# Substitutions in a minibinder against an SDR family oxidoreductase

The target is an SDR family NAD(P)-dependent oxidoreductase from Actinomycetes.

Target sequence: MSKRWFITGGTPGGFGIAYAEVALDAGDRVVLTARRPGELASWADQYGDRVLVVPMDVTDAAQVLQAVRTAEERFGGIDVLVNNAGRGWYGSIEGMSEASIRAMFELNFFAVLSVTRAVLPGMRTRGSGWIVNVSSVAGLLAAVGFGYYSATKYAIEAVTDALRQEVAGQGVSVLAVEPGAFRTNAYAGFADEPVAEAIPEYHDMLEQVRAAFVDMNGVQPGDPHRGARAVIAAMAQDPPPRRLILGNSGYDAVIDALEHNLCDIRSNETLTRSADFPA

Starting minibinder: SAEEFRKRIFRIMRRVRKKLKRALKRADDNDNDDLEERANKYIRKFWRLMYKFFTYSFDDGDDSDSGSGFDPEEHERLIKKLLAQADADLDDD

Predicted starting complex, target first:
Amino acid sequence: MSKRWFITGGTPGGFGIAYAEVALDAGDRVVLTARRPGELASWADQYGDRVLVVPMDVTDAAQVLQAVRTAEERFGGIDVLVNNAGRGWYGSIEGMSEASIRAMFELNFFAVLSVTRAVLPGMRTRGSGWIVNVSSVAGLLAAVGFGYYSATKYAIEAVTDALRQEVAGQGVSVLAVEPGAFRTNAYAGFADEPVAEAIPEYHDMLEQVRAAFVDMNGVQPGDPHRGARAVIAAMAQDPPPRRLILGNSGYDAVIDALEHNLCDIRSNETLTRSADFPA
Amino acid sequence: SAEEFRKRIFRIMRRVRKKLKRALKRADDNDNDDLEERANKYIRKFWRLMYKFFTYSFDDGDDSDSGSGFDPEEHERLIKKLLAQADADLDDD
Repeated sequence: MSKRWFITGGTPGGFGIAYAEVALDAGDRVVLTARRPGELASWADQYGDRVLVVPMDVTDAAQVLQAVRTAEERFGGIDVLVNNAGRGWYGSIEGMSEASIRAMFELNFFAVLSVTRAVLPGMRTRGSGWIVNVSSVAGLLAAVGFGYYSATKYAIEAVTDALRQEVAGQGVSVLAVEPGAFRTNAYAGFADEPVAEAIPEYHDMLEQVRAAFVDMNGVQPGDPHRGARAVIAAMAQDPPPRRLILGNSGYDAVIDALEHNLCDIRSNETLTRSADFPA
Repeated sequence: SAEEFRKRIFRIMRRVRKKLKRALKRADDNDNDDLEERANKYIRKFWRLMYKFFTYSFDDGDDSDSGSGFDPEEHERLIKKLLAQADADLDDD
């Protein structure tokens, strides 16, 4: 049966487009949100009435409600929500401005909640639906320069895990997706972000981080279309997985980080258990 | 010093990245699937080293008894080896 997709974060050359194209090629119908829908007009024309590009800033609650209403009116409901909108952001823990930290949480975390809360009631009433939350490898490990970005994605991991349990009895399924480095235009934005580090001791470190990601644009190992197909394949499993890491090196990095954490926790088991009242 | 090590690694990374971008462009220009696959093999290895470098190189894990400790000398050896392998394998048109 043709599925009705609602995908946030439609930018030319982005992962949102790849999700949309894979869904459309499978015979599904897609609502793709974009801040500037005109940039996608030529692309959308290829698919006729099976695609609708809707203007939406995910951080604006009124626009979220309007976009969800438009999607439900256009296709009669939403079967798959893909919370894909988000962006990477770098800076030191000590030096990143509070305004930047809050903006990152508005986009990467609170917006996901806003869209989910707008879509979920319809899914729950129909007793069916999929919520796919695009996290990151950075939601399962943290690296220098990306601590706040990881914080937003760790927060998404936590909410996604809780939501999955809450809605399981309502016929709604939930998947966390953790992409590694994918060949999209996402890295191009770093070229326009000069290092704004107020603390001199961190400036060279952050410039090296920024330059590395700018330099790696175009040589990311992941194929967004292969990634989108893997997500669809995971959704079709019985039972479906709770999470899906996308990409070879990202998978290896996460496994290493989790094993390191497990080892670290276990090495202090006696001390940890000593914190209870004596029995 | 740890700063001098990281500067050396960034310089080697830039050389590797430049080689990989050039190989991908040549593969695309010539519709050369074999060159593309070889380039993507080295891209995979490159990103594995990148993840380890950015995750652990600032941690100064010098406990050699830990299986998860970061070894700067081994990391530098591996990325230099990657560059040499990419030079040998990707310059073949």

All structures and binding outcomes here come from computation, not measurement.

## 1. Position 68

The binder's serine 68, a loop residue grazing target His260, changes to glycine. The resulting variant is predicted to bind about as tightly as the starting design, which remains the parent sequence. Glycine grazes the same histidine, so the hydroxyl probably contributes little.

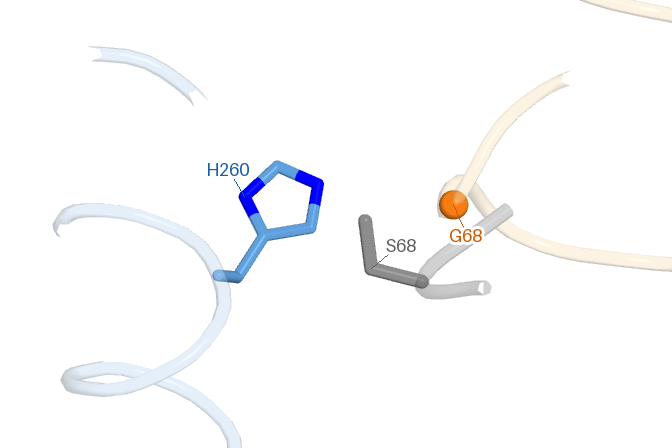
Serine 68 to glycine near His260, with the old side chain gray, the new residue orange and the target blue. Only one of the repeated predictions is pictured each time, with dashes for its possible hydrogen bonds; the text goes by what most predictions agree on, which may be fewer bonds.

## 2. Positions 40 and 56

This variant takes asparagine 40 to tyrosine and tyrosine 56 to isoleucine, both in helix 2. Asn40 hydrogen-bonds to target Arg183, while Tyr56 skims target Asp256, Ala257 and His260. The modelled interaction is greatly weakened, and both are discarded. Tyr40 keeps the hydrogen bond, but Ile56 has no lasting contact and binder Ile43 leaves target Val219. Either added bulk at 40 or the missing ring at 56 could be responsible.

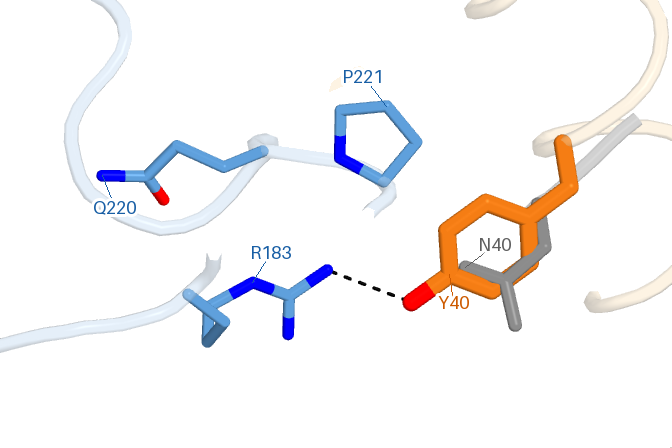
Asparagine 40 to tyrosine, with target Arg183, Gln220 and Pro221.

## 3. Position 17

In helix 1, arginine 17 to glutamine replaces a residue that lies against target Asp215, forming a salt bridge and a hydrogen bond to its backbone. Predicted binding improves, and this becomes the parent sequence. Gln17 merely rests against Asp215. Binder Phe54 gains target Phe213 and Met216, while binder Phe46 loses Met216. Better seating of Phe54 may outweigh the lost polar bonds.

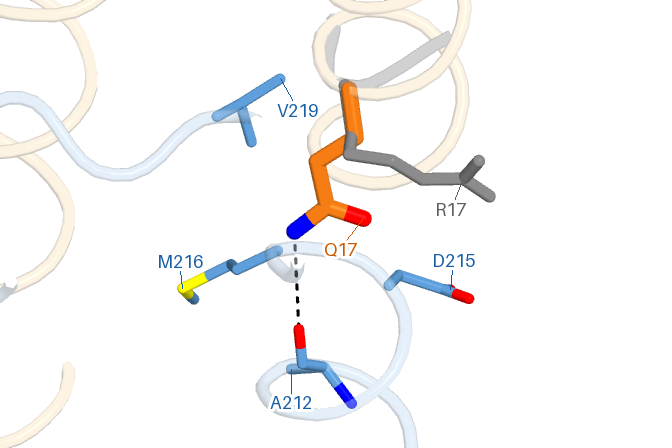
Arginine 17 to glutamine, with target Asp215, Met216 and Val219.

## 4. Positions 24 and 51

Leucine 24 to phenylalanine comes with tyrosine 51 to histidine. Leu24, in helix 1, brushes target Arg183, Gly218 and Val219. Tyr51, in helix 2, nestles among target Val137, Ser249, Gly250 and Ala253 and hydrogen-bonds to the Ala181 backbone. The pair is predicted to be highly detrimental and is dropped. Phe24 meets Val219, but His51 retains only Ala253, suggesting that the smaller ring underfills this site.

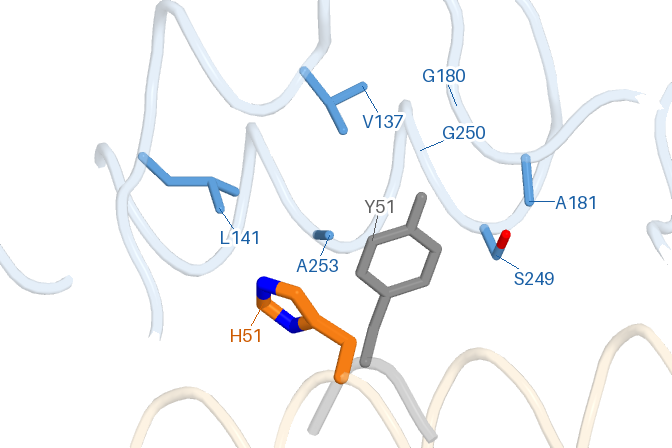
Tyrosine 51 to histidine, with target Val137, Ala181, Ser249 and Ala253.

## 5. Position 87

Aspartate 87 to serine alters a helix 3 residue with no persistent target contact. The substitution is computed to roughly preserve affinity and is not kept. Serine also stays out of the interface, which probably explains the indifference.

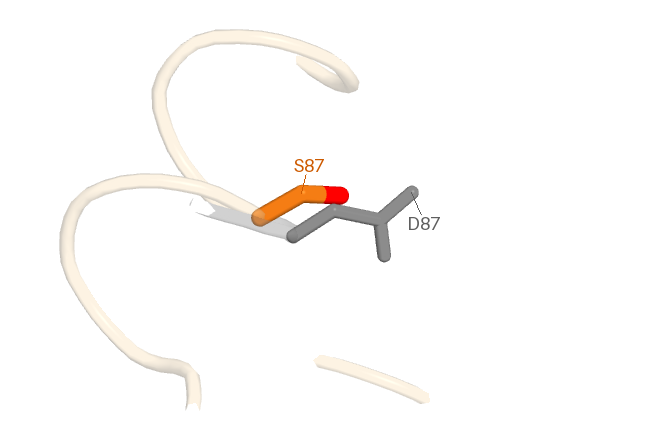
Aspartate 87 to serine, with no target residue close enough to draw.

## 6. Positions 54 and 56

Next come phenylalanine 54 to lysine and tyrosine 56 to phenylalanine, in helix 2. Phe54 sits against target Val209, Ala212, Phe213 and Met216, while Tyr56 skims target Asp256, Ala257 and His260. The result is a far looser predicted binder, so the parent sequence stands. Lys54 only grazes Phe213, and Phe56 makes no stable contact. Putting a charge on a hydrophobic patch is the likeliest cost, though position 56 may contribute.

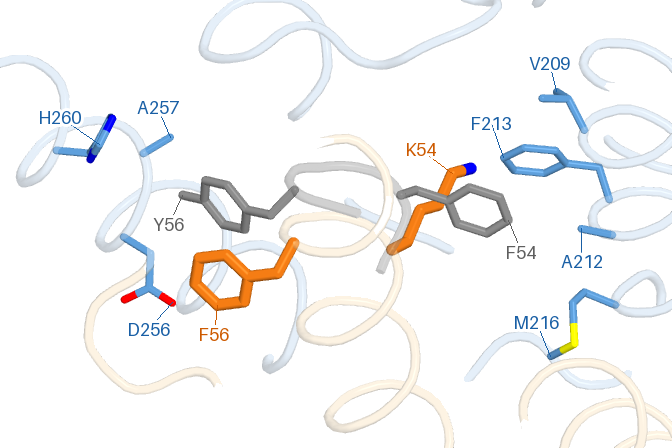
Phenylalanine 54 to lysine and tyrosine 56 to phenylalanine, with target Phe213, Met216 and His260.

## 7. Positions 14 and 55

Arginine 14 to lysine, in helix 1, joins threonine 55 to valine, in helix 2. The old residues just reach target Asp215 and Leu141, respectively. The modelled interaction is strengthened, and both carry forward. Lys14 forms a salt bridge with Asp215, and Val55, with a methyl in place of a hydroxyl, settles against Leu141. Binder Phe46 also regains target Met216. Either substitution could account for the gain.

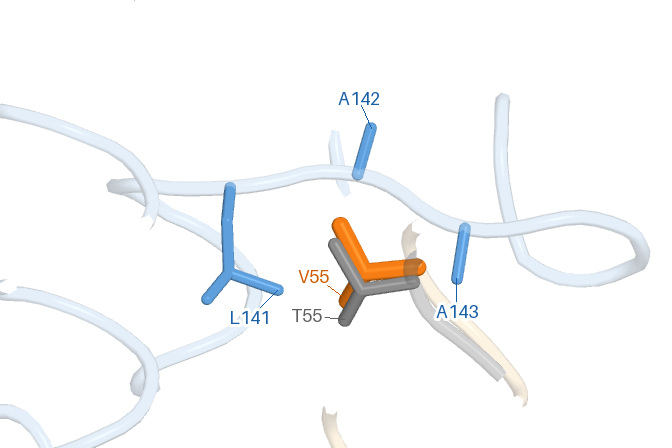
Threonine 55 to valine, with target Leu141, Ala142 and Ala143.

## 8. Positions 43 and 46

In helix 2, isoleucine 43 to leucine accompanies phenylalanine 46 to leucine. Ile43 covers target Val219 and Pro221, and Phe46 touches target Met216. Predicted binding deteriorates sharply, and neither is kept. The leucines retain those partners, but binder Lys14, Asn40 and Tyr51 lose their polar bonds to the target. The altered shapes may shift how the helices sit.

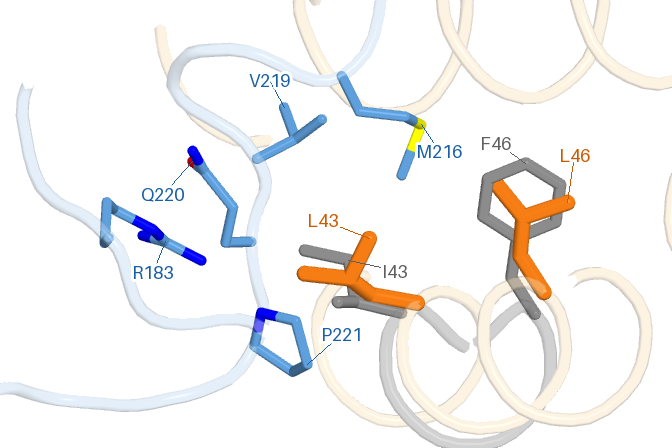
Isoleucine 43 and phenylalanine 46 to leucine, with target Met216, Val219 and Pro221.

## 9. Positions 21 and 51

Lysine 21 to glutamine is paired with tyrosine 51 to histidine. From helix 1, Lys21 touches target Val219 and hydrogen-bonds to the backbone of Asp215 and Asn217, while Tyr51 fills its site beside target Val137. The pair is predicted to be detrimental and is set aside. Gln21 reproduces the lysine's contacts. His51 touches target Ser249 and Ala253 and bonds to the Ser249 backbone, but loses Val137, Gly250 and Ala181, again suggesting that tyrosine's reach matters.

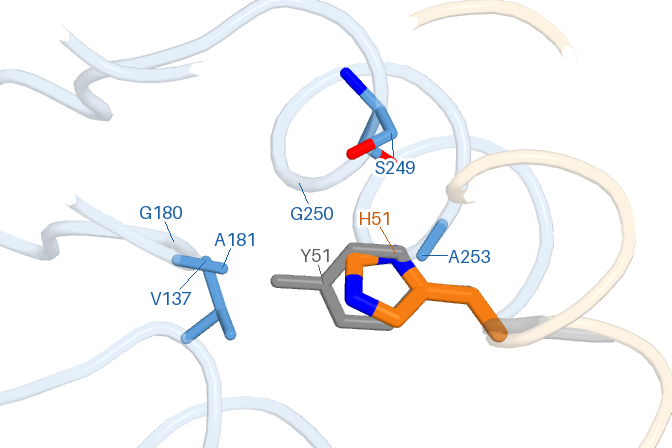
Tyrosine 51 to histidine, with target Ala181, Ser249 and Ala253.

## 10. Positions 17, 44 and 58

This variant combines glutamine 17 to valine with arginine 44 to glutamine and phenylalanine 58 to tyrosine, the latter two in helix 2. On the target, Gln17 touches Asp215, Arg44 touches Asn248, and Phe58 touches Val144 and Met205. The set is computed to enhance affinity and becomes the parent sequence. Val17 finds target Val219, Gln44 hydrogen-bonds to Asn248, and Tyr58 keeps the old ring's partners. The new nonpolar contact and hydrogen bond plausibly help, but their shares cannot be separated.

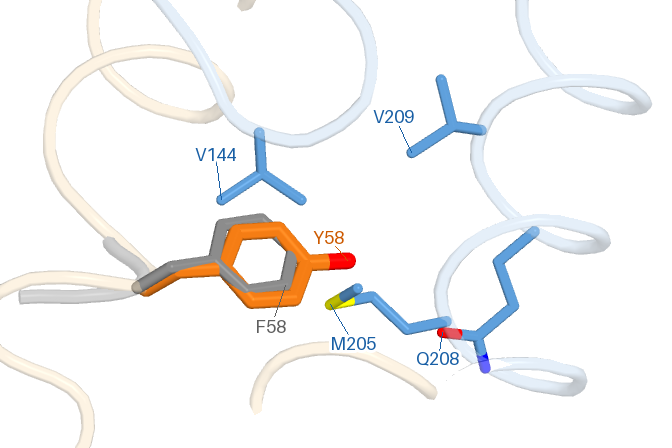
Phenylalanine 58 to tyrosine, with target Val144 and Met205.

## 11. Positions 31 and 67

Aspartate 31 to glycine and glycine 67 to glutamate change loop residues that do not engage the target. The variant is predicted to bind about as tightly as the parent sequence, which stays. Neither new residue finds a partner, consistent with the lack of effect.

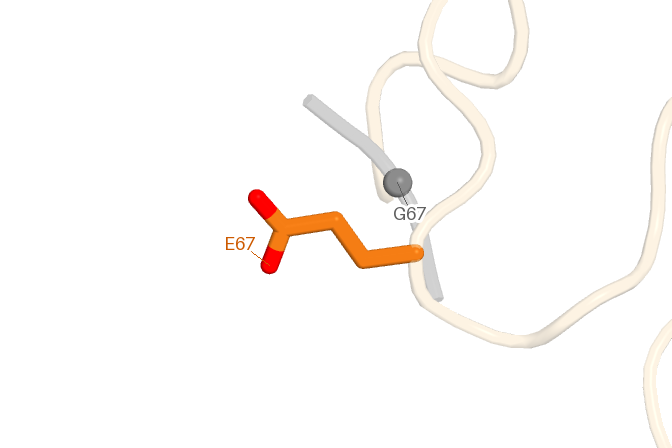
Glycine 67 to glutamate, with the old binder overlaid on the new pose and no target residue close enough to draw.

## 12. Positions 10, 47 and 68

Here the substitutions are phenylalanine 10 to leucine, tryptophan 47 to phenylalanine and serine 68 to glycine. Phe10, in helix 1, meets target Gln208 and Ala212. Trp47, in helix 2, contacts target Ala181, Tyr187, Met216, Gln220 and Pro221 and hydrogen-bonds to the Val219 backbone. The Ser68 backbone now bonds to target His260.

The modelled interaction is weakened, and the set is dropped. Leu10 loses Ala212, Gly68 loses His260, and Phe47 loses Tyr187 and, lacking an indole NH, the hydrogen bond. Tryptophan is the likeliest loss to matter, though it is not tested alone.

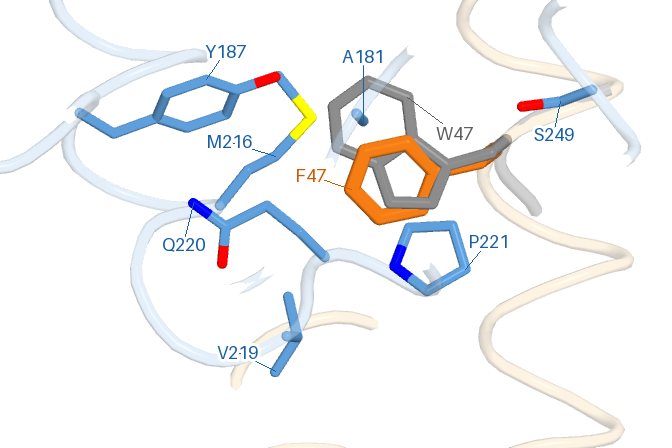
Tryptophan 47 to phenylalanine, with target Tyr187, Met216, Val219 and Pro221.

## 13. Position 85

Glutamine 85 to glutamate adds a charge in helix 3, outside the interface. Predicted binding holds about steady, and the parent sequence is unchanged. Glu85 has no target partner, so its charge presumably matters little.

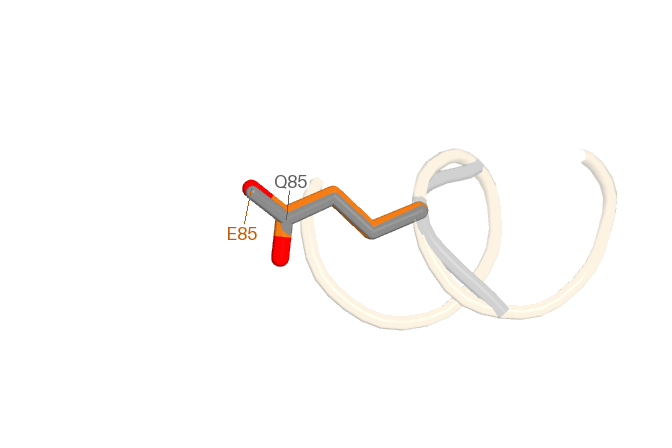
Glutamine 85 to glutamate, with no target residue close enough to draw.

## 14. Positions 43 and 46

Isoleucine 43 to glycine and phenylalanine 46 to tyrosine revisit the residues covering target Val219, Pro221 and Met216. The pair is predicted to be severely detrimental and is discarded. Neither new residue maintains contact. Glycine removes the side chain and may destabilize the helix, while tyrosine's hydroxyl may fit poorly beside methionine.

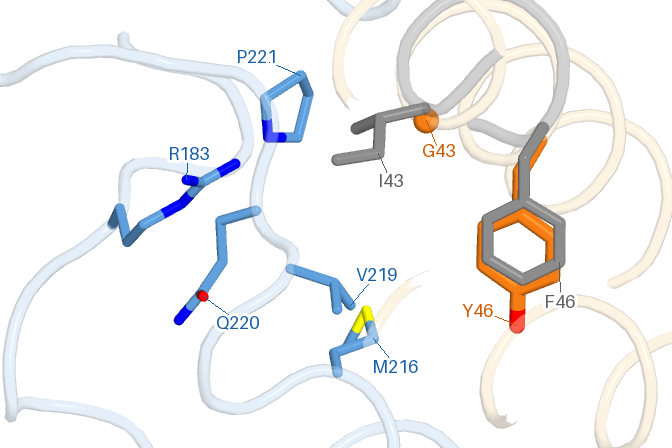
Isoleucine 43 to glycine and phenylalanine 46 to tyrosine, with target Met216, Val219 and Pro221.

## 15. Positions 21, 48 and 68

This variant takes lysine 21 to leucine, arginine 48 to isoleucine and serine 68 to alanine. Lys21 bonds to the target backbone at Asp215 and Asn217, and Ser68 to target His260. Arg48, in helix 2, touches target Ser249 and forms a salt bridge with Asp252. The set is computed to lower affinity and is not kept. All three replacements still touch the target, but those polar bonds vanish, and nonpolar contact apparently does not compensate.

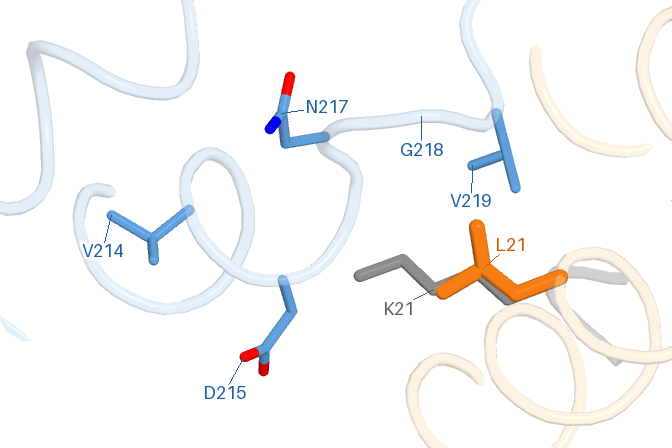
Lysine 21 to leucine, with target Asp215, Asn217, Gly218 and Val219.

## 16. Positions 43 and 58

Isoleucine 43 to valine trims the residue on target Val219 and Pro221, and tyrosine 58 to valine trims the one on target Val144 and Met205. The result is a looser predicted binder, so the parent sequence stands. Val43 keeps only Pro221 and Val58 only Val144, suggesting that valine is too short to span either pair.

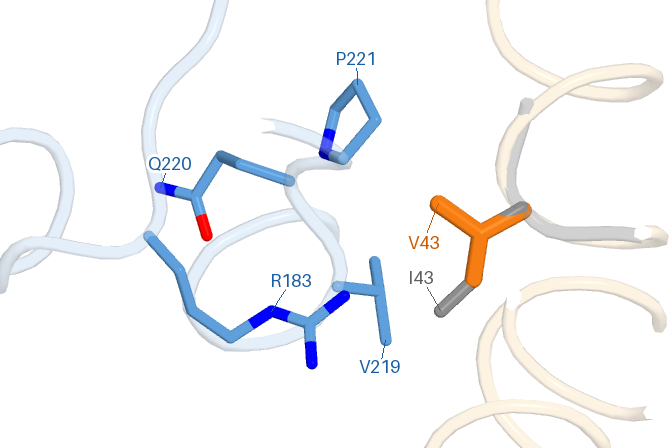
Isoleucine 43 to valine, with target Val219 and Pro221.

## 17. Position 17

Valine 17 to arginine restores the original residue where valine touches target Val219. The modelled interaction is weakened, and valine stays. Arg17 lies against target Asp215 and Met216 and regains its salt bridge, but binder Lys14 loses its own, and binder Trp47 loses target Tyr187. The cations may compete for Asp215. Since arginine was also disfavored before Lys14 arrived, its bulk may disturb nearby packing too.

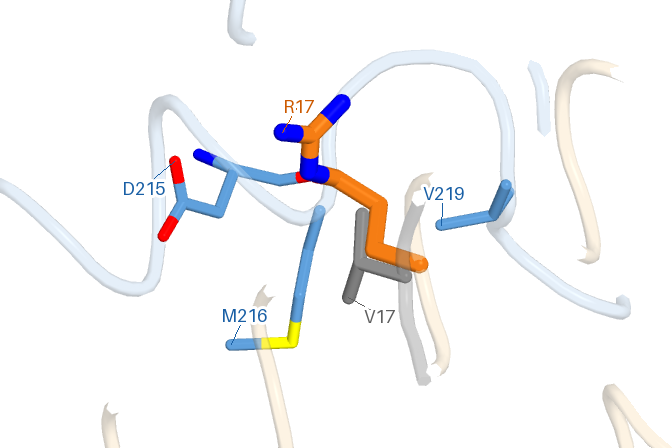
Valine 17 to arginine, with target Asp215, Met216 and Val219.

## The final design

The best design is variant 10, predicted to bind far better than the start. Overall it carries arginine 14 to lysine, arginine 17 to valine, arginine 44 to glutamine, threonine 55 to valine and phenylalanine 58 to tyrosine.

Final sequence: SAEEFRKRIFRIMKRVVKKLKRALKRADDNDNDDLEERANKYIQKFWRLMYKFFVYSYDDGDDSDSGSGFDPEEHERLIKKLLAQADADLDDD

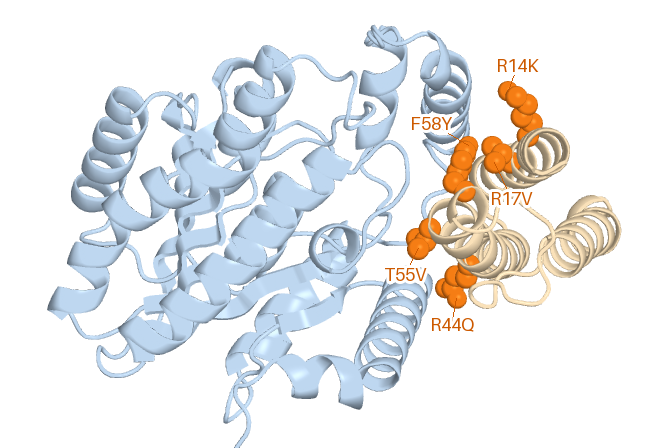
The final complex, with the target pale blue, the binder pale orange and side chains that differ from the start as orange spheres.

## What this target wants

The predictions favor a hydrophobic face on binder helix 2, though most evidence comes from combined substitutions. Trp47 and Tyr51 supply large rings that also hydrogen-bond to the target backbone. Ile43, Phe46, Phe54, Val55 and an aromatic residue at 58 cover nonpolar patches.

Around that face, they favor polar partners: binder Lys14 for target Asp215, Arg48 for Asp252, Asn40 for Arg183, Gln44 for Asn248, and a donor at 21 for the target backbone. Position 17 does better with an uncharged residue than with arginine, despite the salt bridge that arginine offers.

They argue against shrinking or reshaping the central side chains, placing a charge at 54, or making the polar partners hydrophobic. The substitutions tried outside the interface, at 31, 67, 85 and 87, make little predicted difference.